# Substitutions in a minibinder against an Aha1-like domain protein

The target was Activator of Hsp90 ATPase homologue 1/2-like C-terminal domain-containing protein.

Target sequence: MTEPLVVRREVQIAAPPATVFAFLTDPEKIMSWMGAEAATEPRPGGLYLIKSVGRRNTARGEFREVIPVHRLAYSFGWEGGEEVPPGSSLIEIDLVDHDGGTLLRMTHSGLPNEGQCAAHARGWTHYLGRLAIAAAGGNPGPDQGAATADT

Starting binder sequence: SLREYYKRMMLYYRALYKYHFKMSRYYYRLWKAAAADGDTAAAARYYRIYMYYFRKYVKYHDLASKYDRLAKGTEGLDPF

The predicted pose of the binder on its target:
């Protein structure tokens, strides 16, 4: 049986859901854990844009659903990239009060093949770990890119 | 060379989008502060200025990305 082409991740974060939501939507807070540049308009139809540290690539999408504190959904892809262009995949994030903090659940769907699933799984494992540190008031250190951290 | 021209245009538009992004964040913060104070007239003015700079940021970001691709092709534009 073939596994679905999705990446699913869960992470427990020692911060309230409103704090975690802010670290997913405010560009300055996003840059504490991911990206050299971030621009967001967290409303349906709004821009989602993250420029990678030390690389040319830029993640770009459009918010589809924004339920403050509780949920985000946005399209996702890489500007000018061939395999996962903007609009070709979807990220959904749910935030739930859990164990005095937040359980973050992420689903990244619509990826074109297992290689892209593996690459995005490695990237999200790395960056969601950094998010957990930052949202809890810690300092995850400078962003050195997912590929460097995974090797 | 043509590649050097494209690189210079990319850097030009990158400088522009960084400036317009910085200005958009400045007016975003003013908008939010005015809204929290209940100053609806100031909030409306700051929101329009914020949107002007944000639209310019997007325009110049797209131009910088275009010239980056013309200078360097698509290598390294895929994920992570």
């Amino acid at each position: 049986m073939t596994e679905p082409l999705v990446v699913r991740r869960e992470v427990q974060i020692a911060a309230p859901p409103a704090t975690v939501f802010a670290f997913l939507t405010d560009p300055e807070k996003i840059m504490s854990w991911m990206g050299a540049e971030a621009a967001t308009e967290p409303r349906p139809g709004g821009l989602y844009l993250i420029k990678s540290v030390g690389r040319r690539n830029t993640a770009r999408g459009e918010f589809r659903e924004v339920i403050p504190v509780h949920r985000l959904a946005y399209s996702f892809g890489w500007e000018g990239g061939e395999e996962v262009p903007p609009g070709s995949s979807l990220i959904e994030i749910d935030l739930v009060d859990h164990d005095g903090g937040t359980l973050l659940r992420m689903t990244h769907s619509g990826l074109p093949n297992e290689g892209q699933c593996a690459a995005h799984a490695r990237g999200w494992t790395h960056y969601l770990g950094r998010l957990a540190i930052a949202a809890a008031g810690g300092n995850p250190g400078p962003d050195q890119g997912a590929a460097t951290a995974d090797t | 060379s043509l590649r050097e021209y494209y690189k210079r245009m990319m850097l030009y538009y990158r400088a522009l989008y960084k400036y317009h992004f910085k200005m958009s964040r400045y007016y975003y913060r003013l908008w939010k502060a005015a809204a929290a104070d209940g100053d609806t007239a100031a909030a409306a003015r700051y929101y329009r200025i914020y949107m002007y700079y944000f639209r310019k940021y997007v325009k110049y970001h797209d131009l910088a990305s275009k010239y980056d691709r013309l200078a360097k092709g698509t290598e390294g534009l895929d994920p992570f």

All structures and changes in binding described here were predicted by computation, and none was measured.

## F54E

The F54E variant's engagement with the target likely faded sharply relative to the starting design. Phe54, on the binder's second helix, had rested against target Glu41 and Leu47. Glutamate touched target Ala39 instead and put a negative charge beside Glu41. The binder shifted and its first helix lost bonds to target Glu37, suggesting that local repulsion and lost packing had unsettled a wider surface. The starting design remained the current lead.

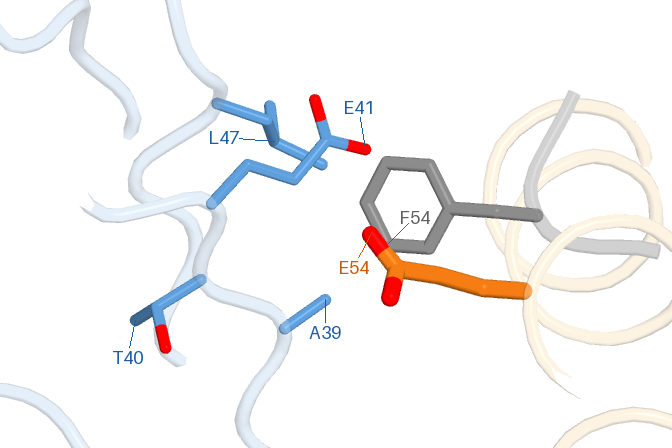
F54E is shown with the old side chain in gray, the new one in orange, and target Ala39, Thr40, Glu41 and Leu47 in blue. Only one of the repeated predictions is pictured each time, with dashes for its possible hydrogen bonds; the text goes by what most predictions agree on, which may be fewer bonds.

## F21E

Where F21E was made, the binder's predicted affinity fell steeply. Phe21, on the first helix, had covered target Pro27 and Ala39, and the variant could not be placed reliably. Those nonpolar side chains presumably offered nothing to repay the cost of stripping water from a carboxylate.

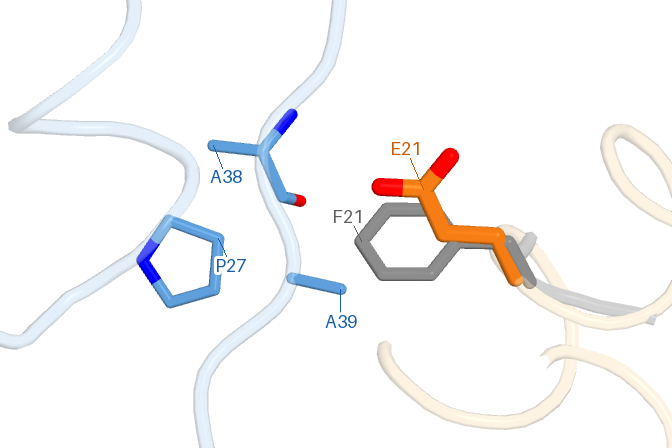
F21E is overlaid on the earlier pose beside target Pro27, Ala38 and Ala39.

## F21D

Modelled binding, given F21D, dropped far below that of the current lead. Again no dependable binding mode emerged. Aspartate carries glutamate's charge on a shorter side chain, so it probably suited the patch at target Pro27 and Ala39 no better.

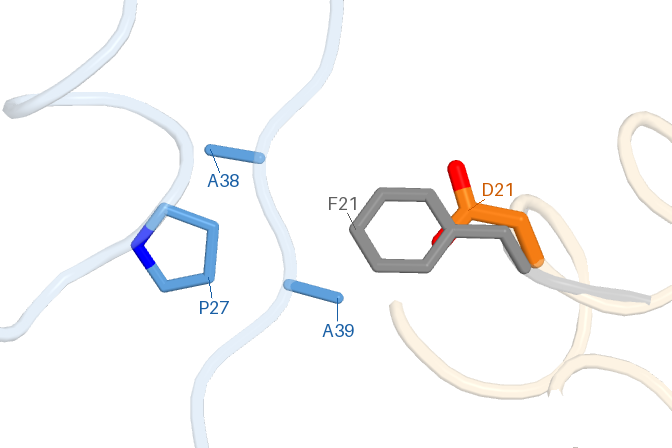
F21D is overlaid on the earlier pose near target Pro27, Ala38 and Ala39.

## R25N

Under R25N, predicted binding was much worse. Arg25, one turn along the binder's first helix, had formed a salt bridge with target Asp26 and leaned against Pro27. The variant's placement was uncertain, but a short, neutral asparagine would plausibly lack both the reach and the charge for that role.

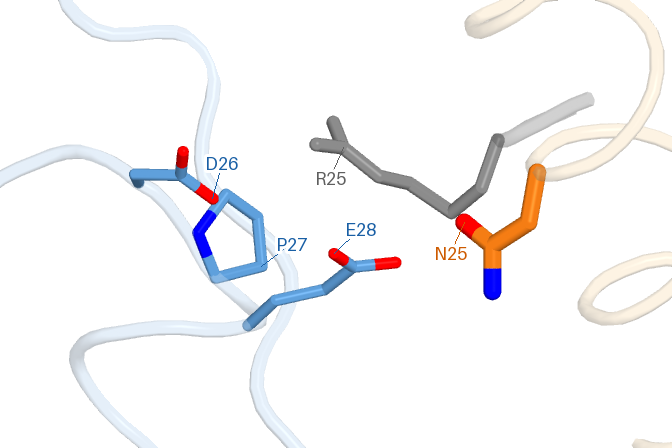
R25N is shown with target Asp26, Pro27 and Glu28.

## F80R

The F80R variant's engagement likely weakened greatly. Phe80, at the end of the binder's C-terminal loop, had nestled among target Trp78, His120, Gly123, Trp124 and Tyr127. With arginine, no convincing complex emerged, probably because this aromatic pocket accommodated a charged group poorly.

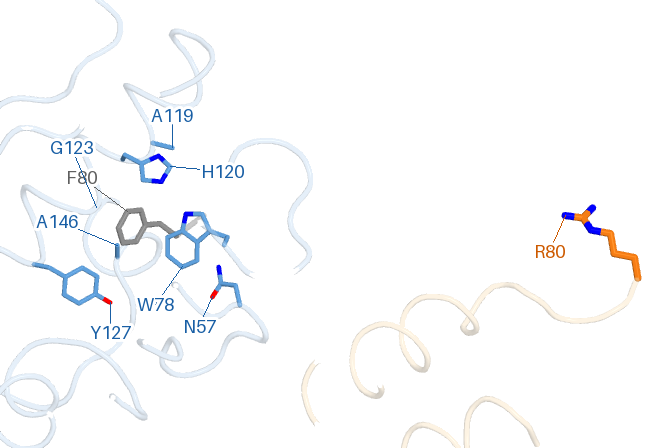
F80R is superimposed on the earlier pose among target residues including Trp78, His120, Gly123 and Tyr127.

## D68L

Where D68L was made, computed affinity slipped. Asp68, late in the binder's second helix, had paired with target Arg56, whereas leucine found no lasting partner. The binder moved, bringing its His61 to target Lys51 and drawing its Arg14 and Tyr17 away from target Glu37. The salt bridge may have helped hold the helices in register.

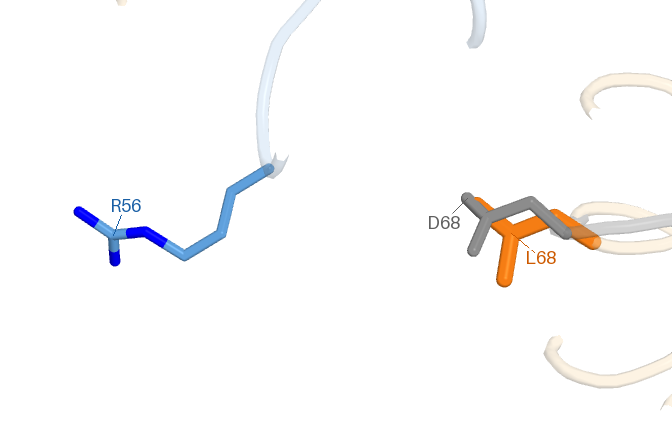
D68L is shown beside target Arg56.

## F21T

Predicted binding, given F21T, dropped. Threonine only grazed target Glu37, giving up the ring's contacts with Pro27 and Ala39. Binder Arg25 reached target Met31, but binder Arg14 and Tyr17 lost their hold on Glu37. The penalty was milder than with either acid, suggesting that losing the ring was costly and adding a negative charge more so.

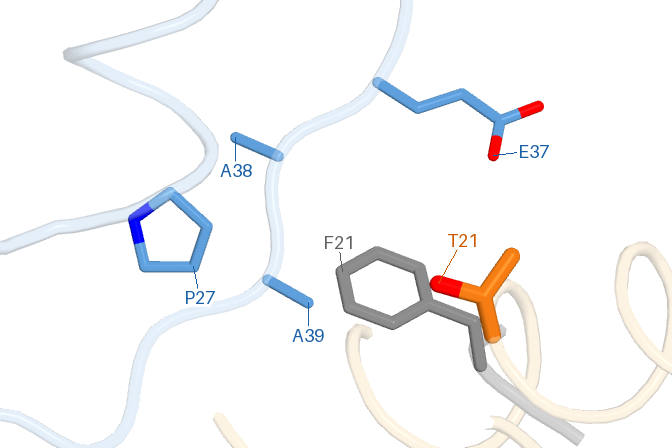
F21T is shown with target Pro27, Glu37, Ala38 and Ala39.

## Y50V and D78A

Under Y50V and D78A together, modelled binding was far worse. Tyr50, on the binder's second helix, had merely brushed target Glu41. Asp78, in its terminal loop, had hydrogen-bonded to the backbone of target Glu82 and Glu83, which an alanine side chain cannot do. That made D78A the more natural suspect, but the variant had no trustworthy pose and the substitutions were not separated.

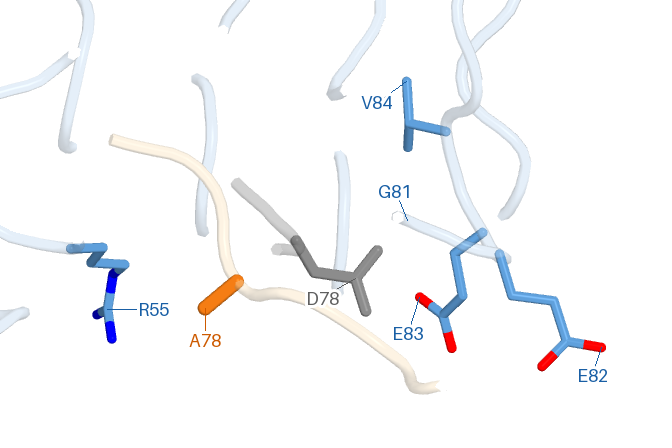
D78A is shown with target Arg55, Gly81, Glu82, Glu83 and Val84.

## F80D

The F80D variant's engagement likely faded severely. Like arginine, aspartate left the binder without a well-defined placement. With both charges disfavored, the pocket around target Trp78 and Tyr127 appeared to need nonpolar bulk. The starting design was still the current lead.

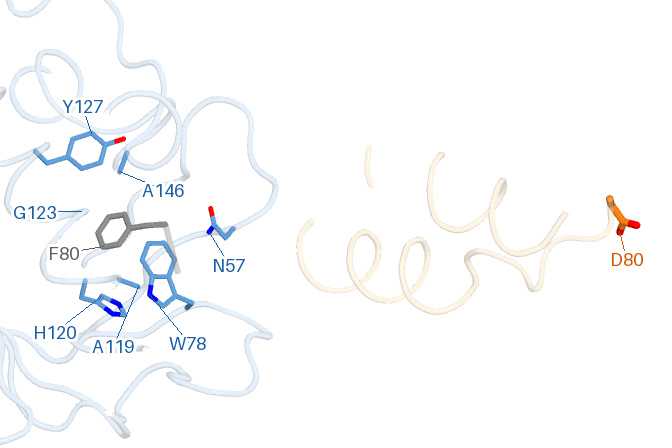
F80D is superimposed on the earlier pose among target residues including Trp78, His120, Gly123 and Tyr127.

## K72Y

Where K72Y was made, predicted affinity climbed. Lys72, at the end of the binder's second helix, had lain against target Arg56, bringing positive charges together. Tyrosine kept the contact without the repulsion, which probably explained the gain, even though binder Phe21 lost touch with target Pro27. This design became the current lead.

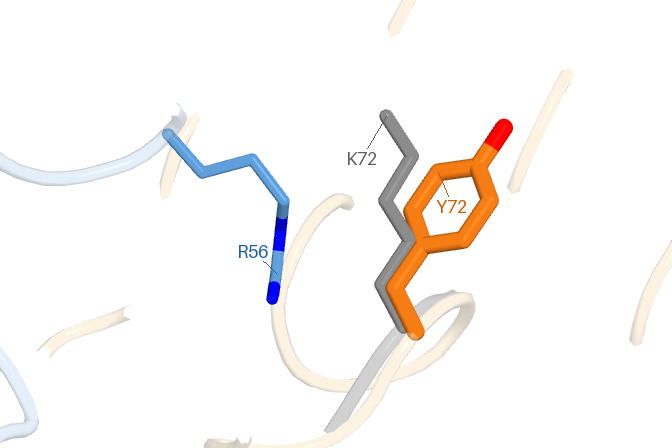
K72Y is shown beside target Arg56.

## K18V

Computed binding, given K18V, stayed about level. Lys18, on the binder's first helix, had formed a salt bridge with target Glu37, while valine made no persistent contact. The bridge apparently added little, as is common when water competes for charged groups. The current lead kept its lysine.

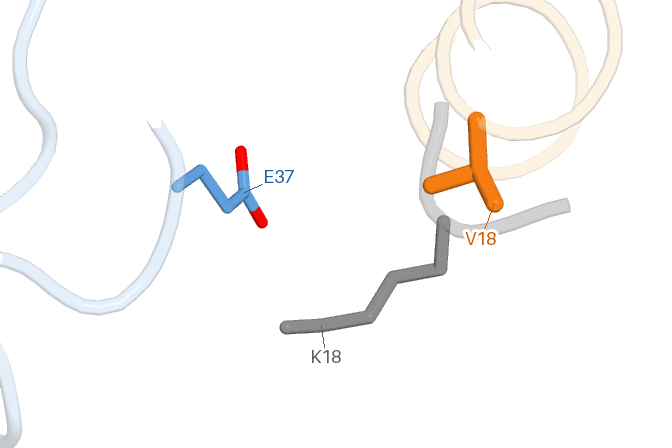
K18V is shown beside target Glu37.

## R29K and P79G

Under R29K and P79G together, predicted binding was better. On the first helix, Lys29 preserved arginine's salt bridge to target Glu28 and also lay against that residue. In the binder's loop, Pro79 had touched target Trp78, Gln116 and His120, whereas Gly79 made a backbone hydrogen bond to target Asn57.

Binder Gly76 and Leu77 also gained backbone bonds to Asn57, while binder Asp78 lost its own and binder Glu75 released target Arg56. Glycine's flexibility may have let the loop resettle, although neither substitution could be credited alone. Both joined K72Y in the current lead.

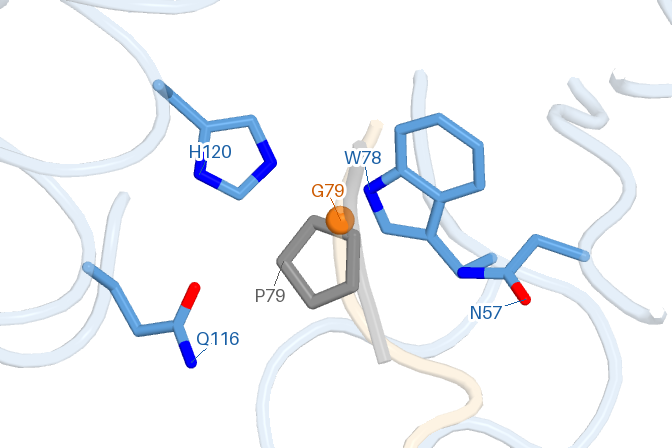
P79G is shown with target Asn57, Trp78, Gln116 and His120.

## H61N

The H61N variant's engagement likely faded substantially. In the current lead, His61 on the second helix lay over target Leu49 and Thr58 and hydrogen-bonded to target Glu79. Asparagine kept that bond and added another to target Lys51, but lost the packing. The ring's fit seemed to matter more than extra hydrogen bonding.

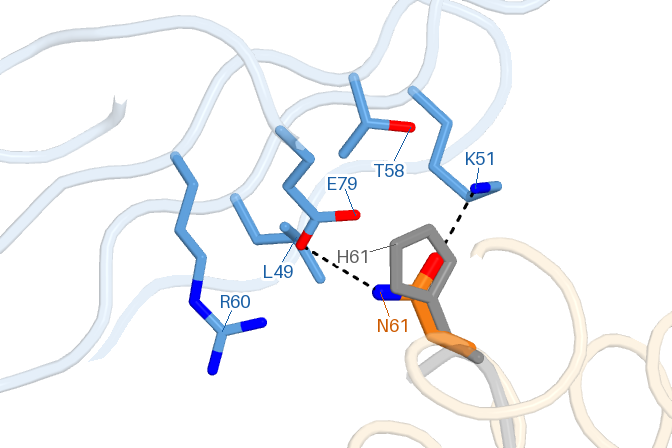
H61N is shown with target Leu49, Lys51, Thr58, Arg60 and Glu79.

## D78F

Where D78F was made, modelled affinity slipped. Binder Asp78 had hydrogen-bonded to the backbone of target Glu82, Glu83 and Val84, despite the nearby charge of Glu83. Phenylalanine traded those bonds for contact with target Trp78, Gly80 and Gly81, and binder Gly76 lost its bond to target Asn57. This target loop apparently preferred a small acceptor for its backbone amides to a hydrophobic ring.

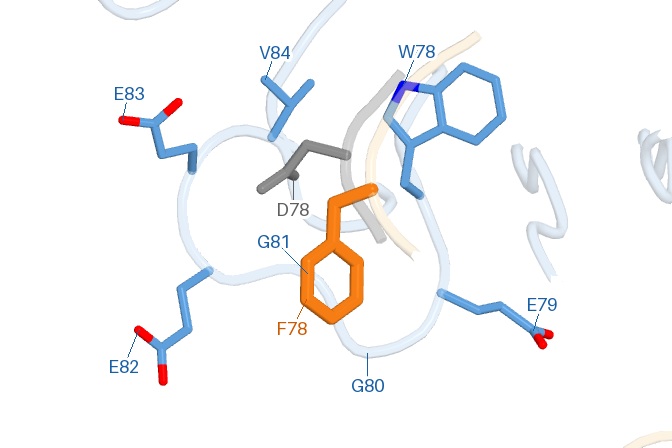
D78F is shown with the target stretch from Trp78 to Val84.

## G79D

Predicted binding, given G79D, stayed essentially level. Binder Asp79 retained the backbone bond to target Asn57, formed a salt bridge with Arg55 and touched Ala119. However, binder Gly76 and Leu77 lost their backbone bonds to Asn57, so gains and losses may have cancelled. The substitution was not carried forward.

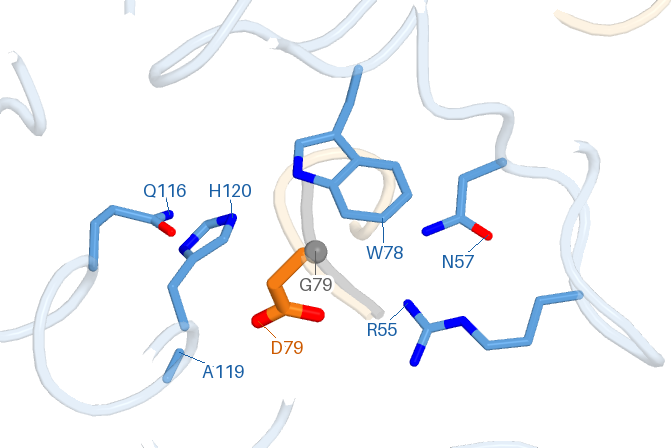
G79D is shown with target residues including Arg55, Asn57 and Ala119.

## G79Y

Under G79Y, computed binding was worse. Tyrosine also kept the backbone bond to target Asn57 and leaned on Arg55, but binder Phe80 lost its backbone bond to that arginine. Perhaps the ring disturbed the loop's end without the compensating salt bridge that aspartate had offered.

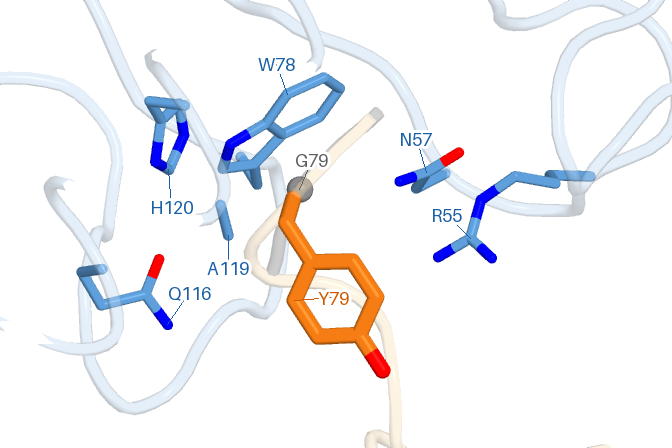
G79Y is shown with target residues including Arg55, Asn57 and Trp78.

## K18R

The K18R variant's engagement likely faded. Arginine maintained lysine's salt bridge to target Glu37, and binder Phe21 regained contact with target Pro27. These contacts did not explain the decline, and the current lead stood.

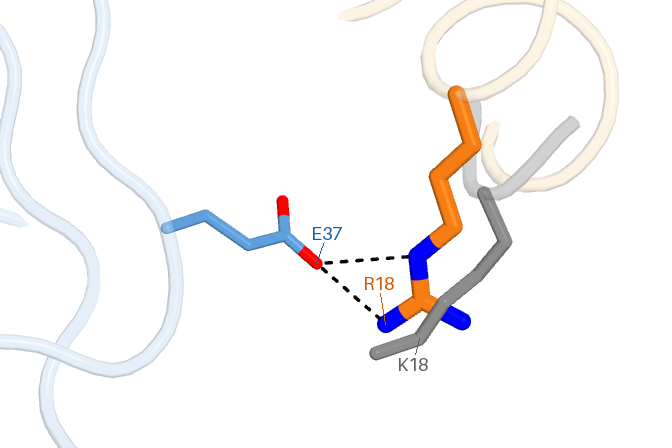
K18R is shown beside target Glu37.

## S24M

Where S24M was made, predicted affinity climbed. Ser24, on the binder's first helix, had no stable partner, whereas the longer methionine reached target Ala39. It probably extended the nonpolar cover that binder Phe54 and Tyr57 gave this strand. Farther away, binder Leu77 and Asp78 settled against target Asn57 and Val84 respectively, while binder Gly76 lost its bond to Asn57. The substitution was kept.

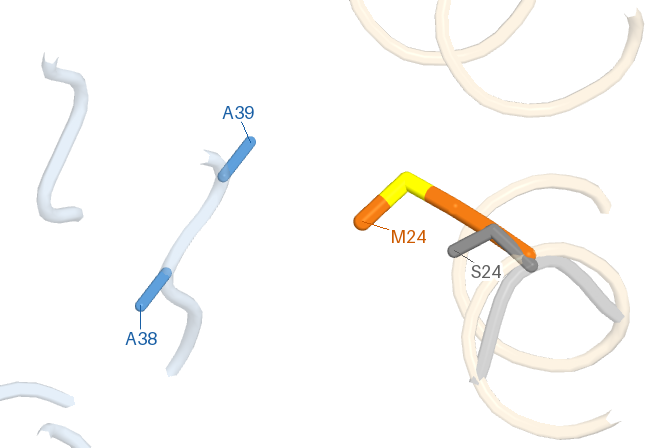
S24M is shown with target Ala38 and Ala39.

## S24M, R29K, K72Y and P79G combined

The best design overall carried these four substitutions. It was predicted to bind far better than the starting design, with a confidently modelled interface.

Final binder sequence: SLREYYKRMMLYYRALYKYHFKMMRYYYKLWKAAAADGDTAAAARYYRIYMYYFRKYVKYHDLASKYDRLAYGTEGLDGF

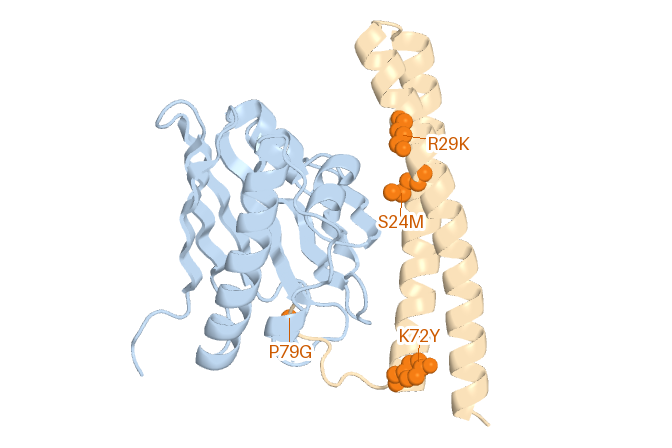
The whole final complex is shown with the target in pale blue, the binder in pale orange, and side chains that differ from the start as orange spheres.

## What the predictions favored

Along the binder's helices, the predictions favored rings and nonpolar bulk: Phe21, Met24, Phe54 and His61, set against the target surface around Met31, Ala39, Leu47 and Leu49. They also favored matching the local charge, with binder Arg25 near target Asp26 and Glu28, and binder Asp68 opposite target Arg56. Neutral tyrosine was preferred to lysine at binder position 72, although its contact with Arg56 was not evident in the final complex.

In the binder's terminal loop, they favored Phe80 in the aromatic pocket and Asp78 against the backbone of target Glu82 to Val84. Glycine, introduced alongside Lys29, served at position 79, and aspartate did about as well.

The changes to avoid were acids at binder positions 21 and 54, either charge at 80, smaller polar residues at 21, 25 and 61, leucine at 68, aromatic bulk at 78 or 79, and arginine at 18. New contacts were not enough to improve predicted binding when they came at the expense of His61's packing or Asp78's hydrogen bonds.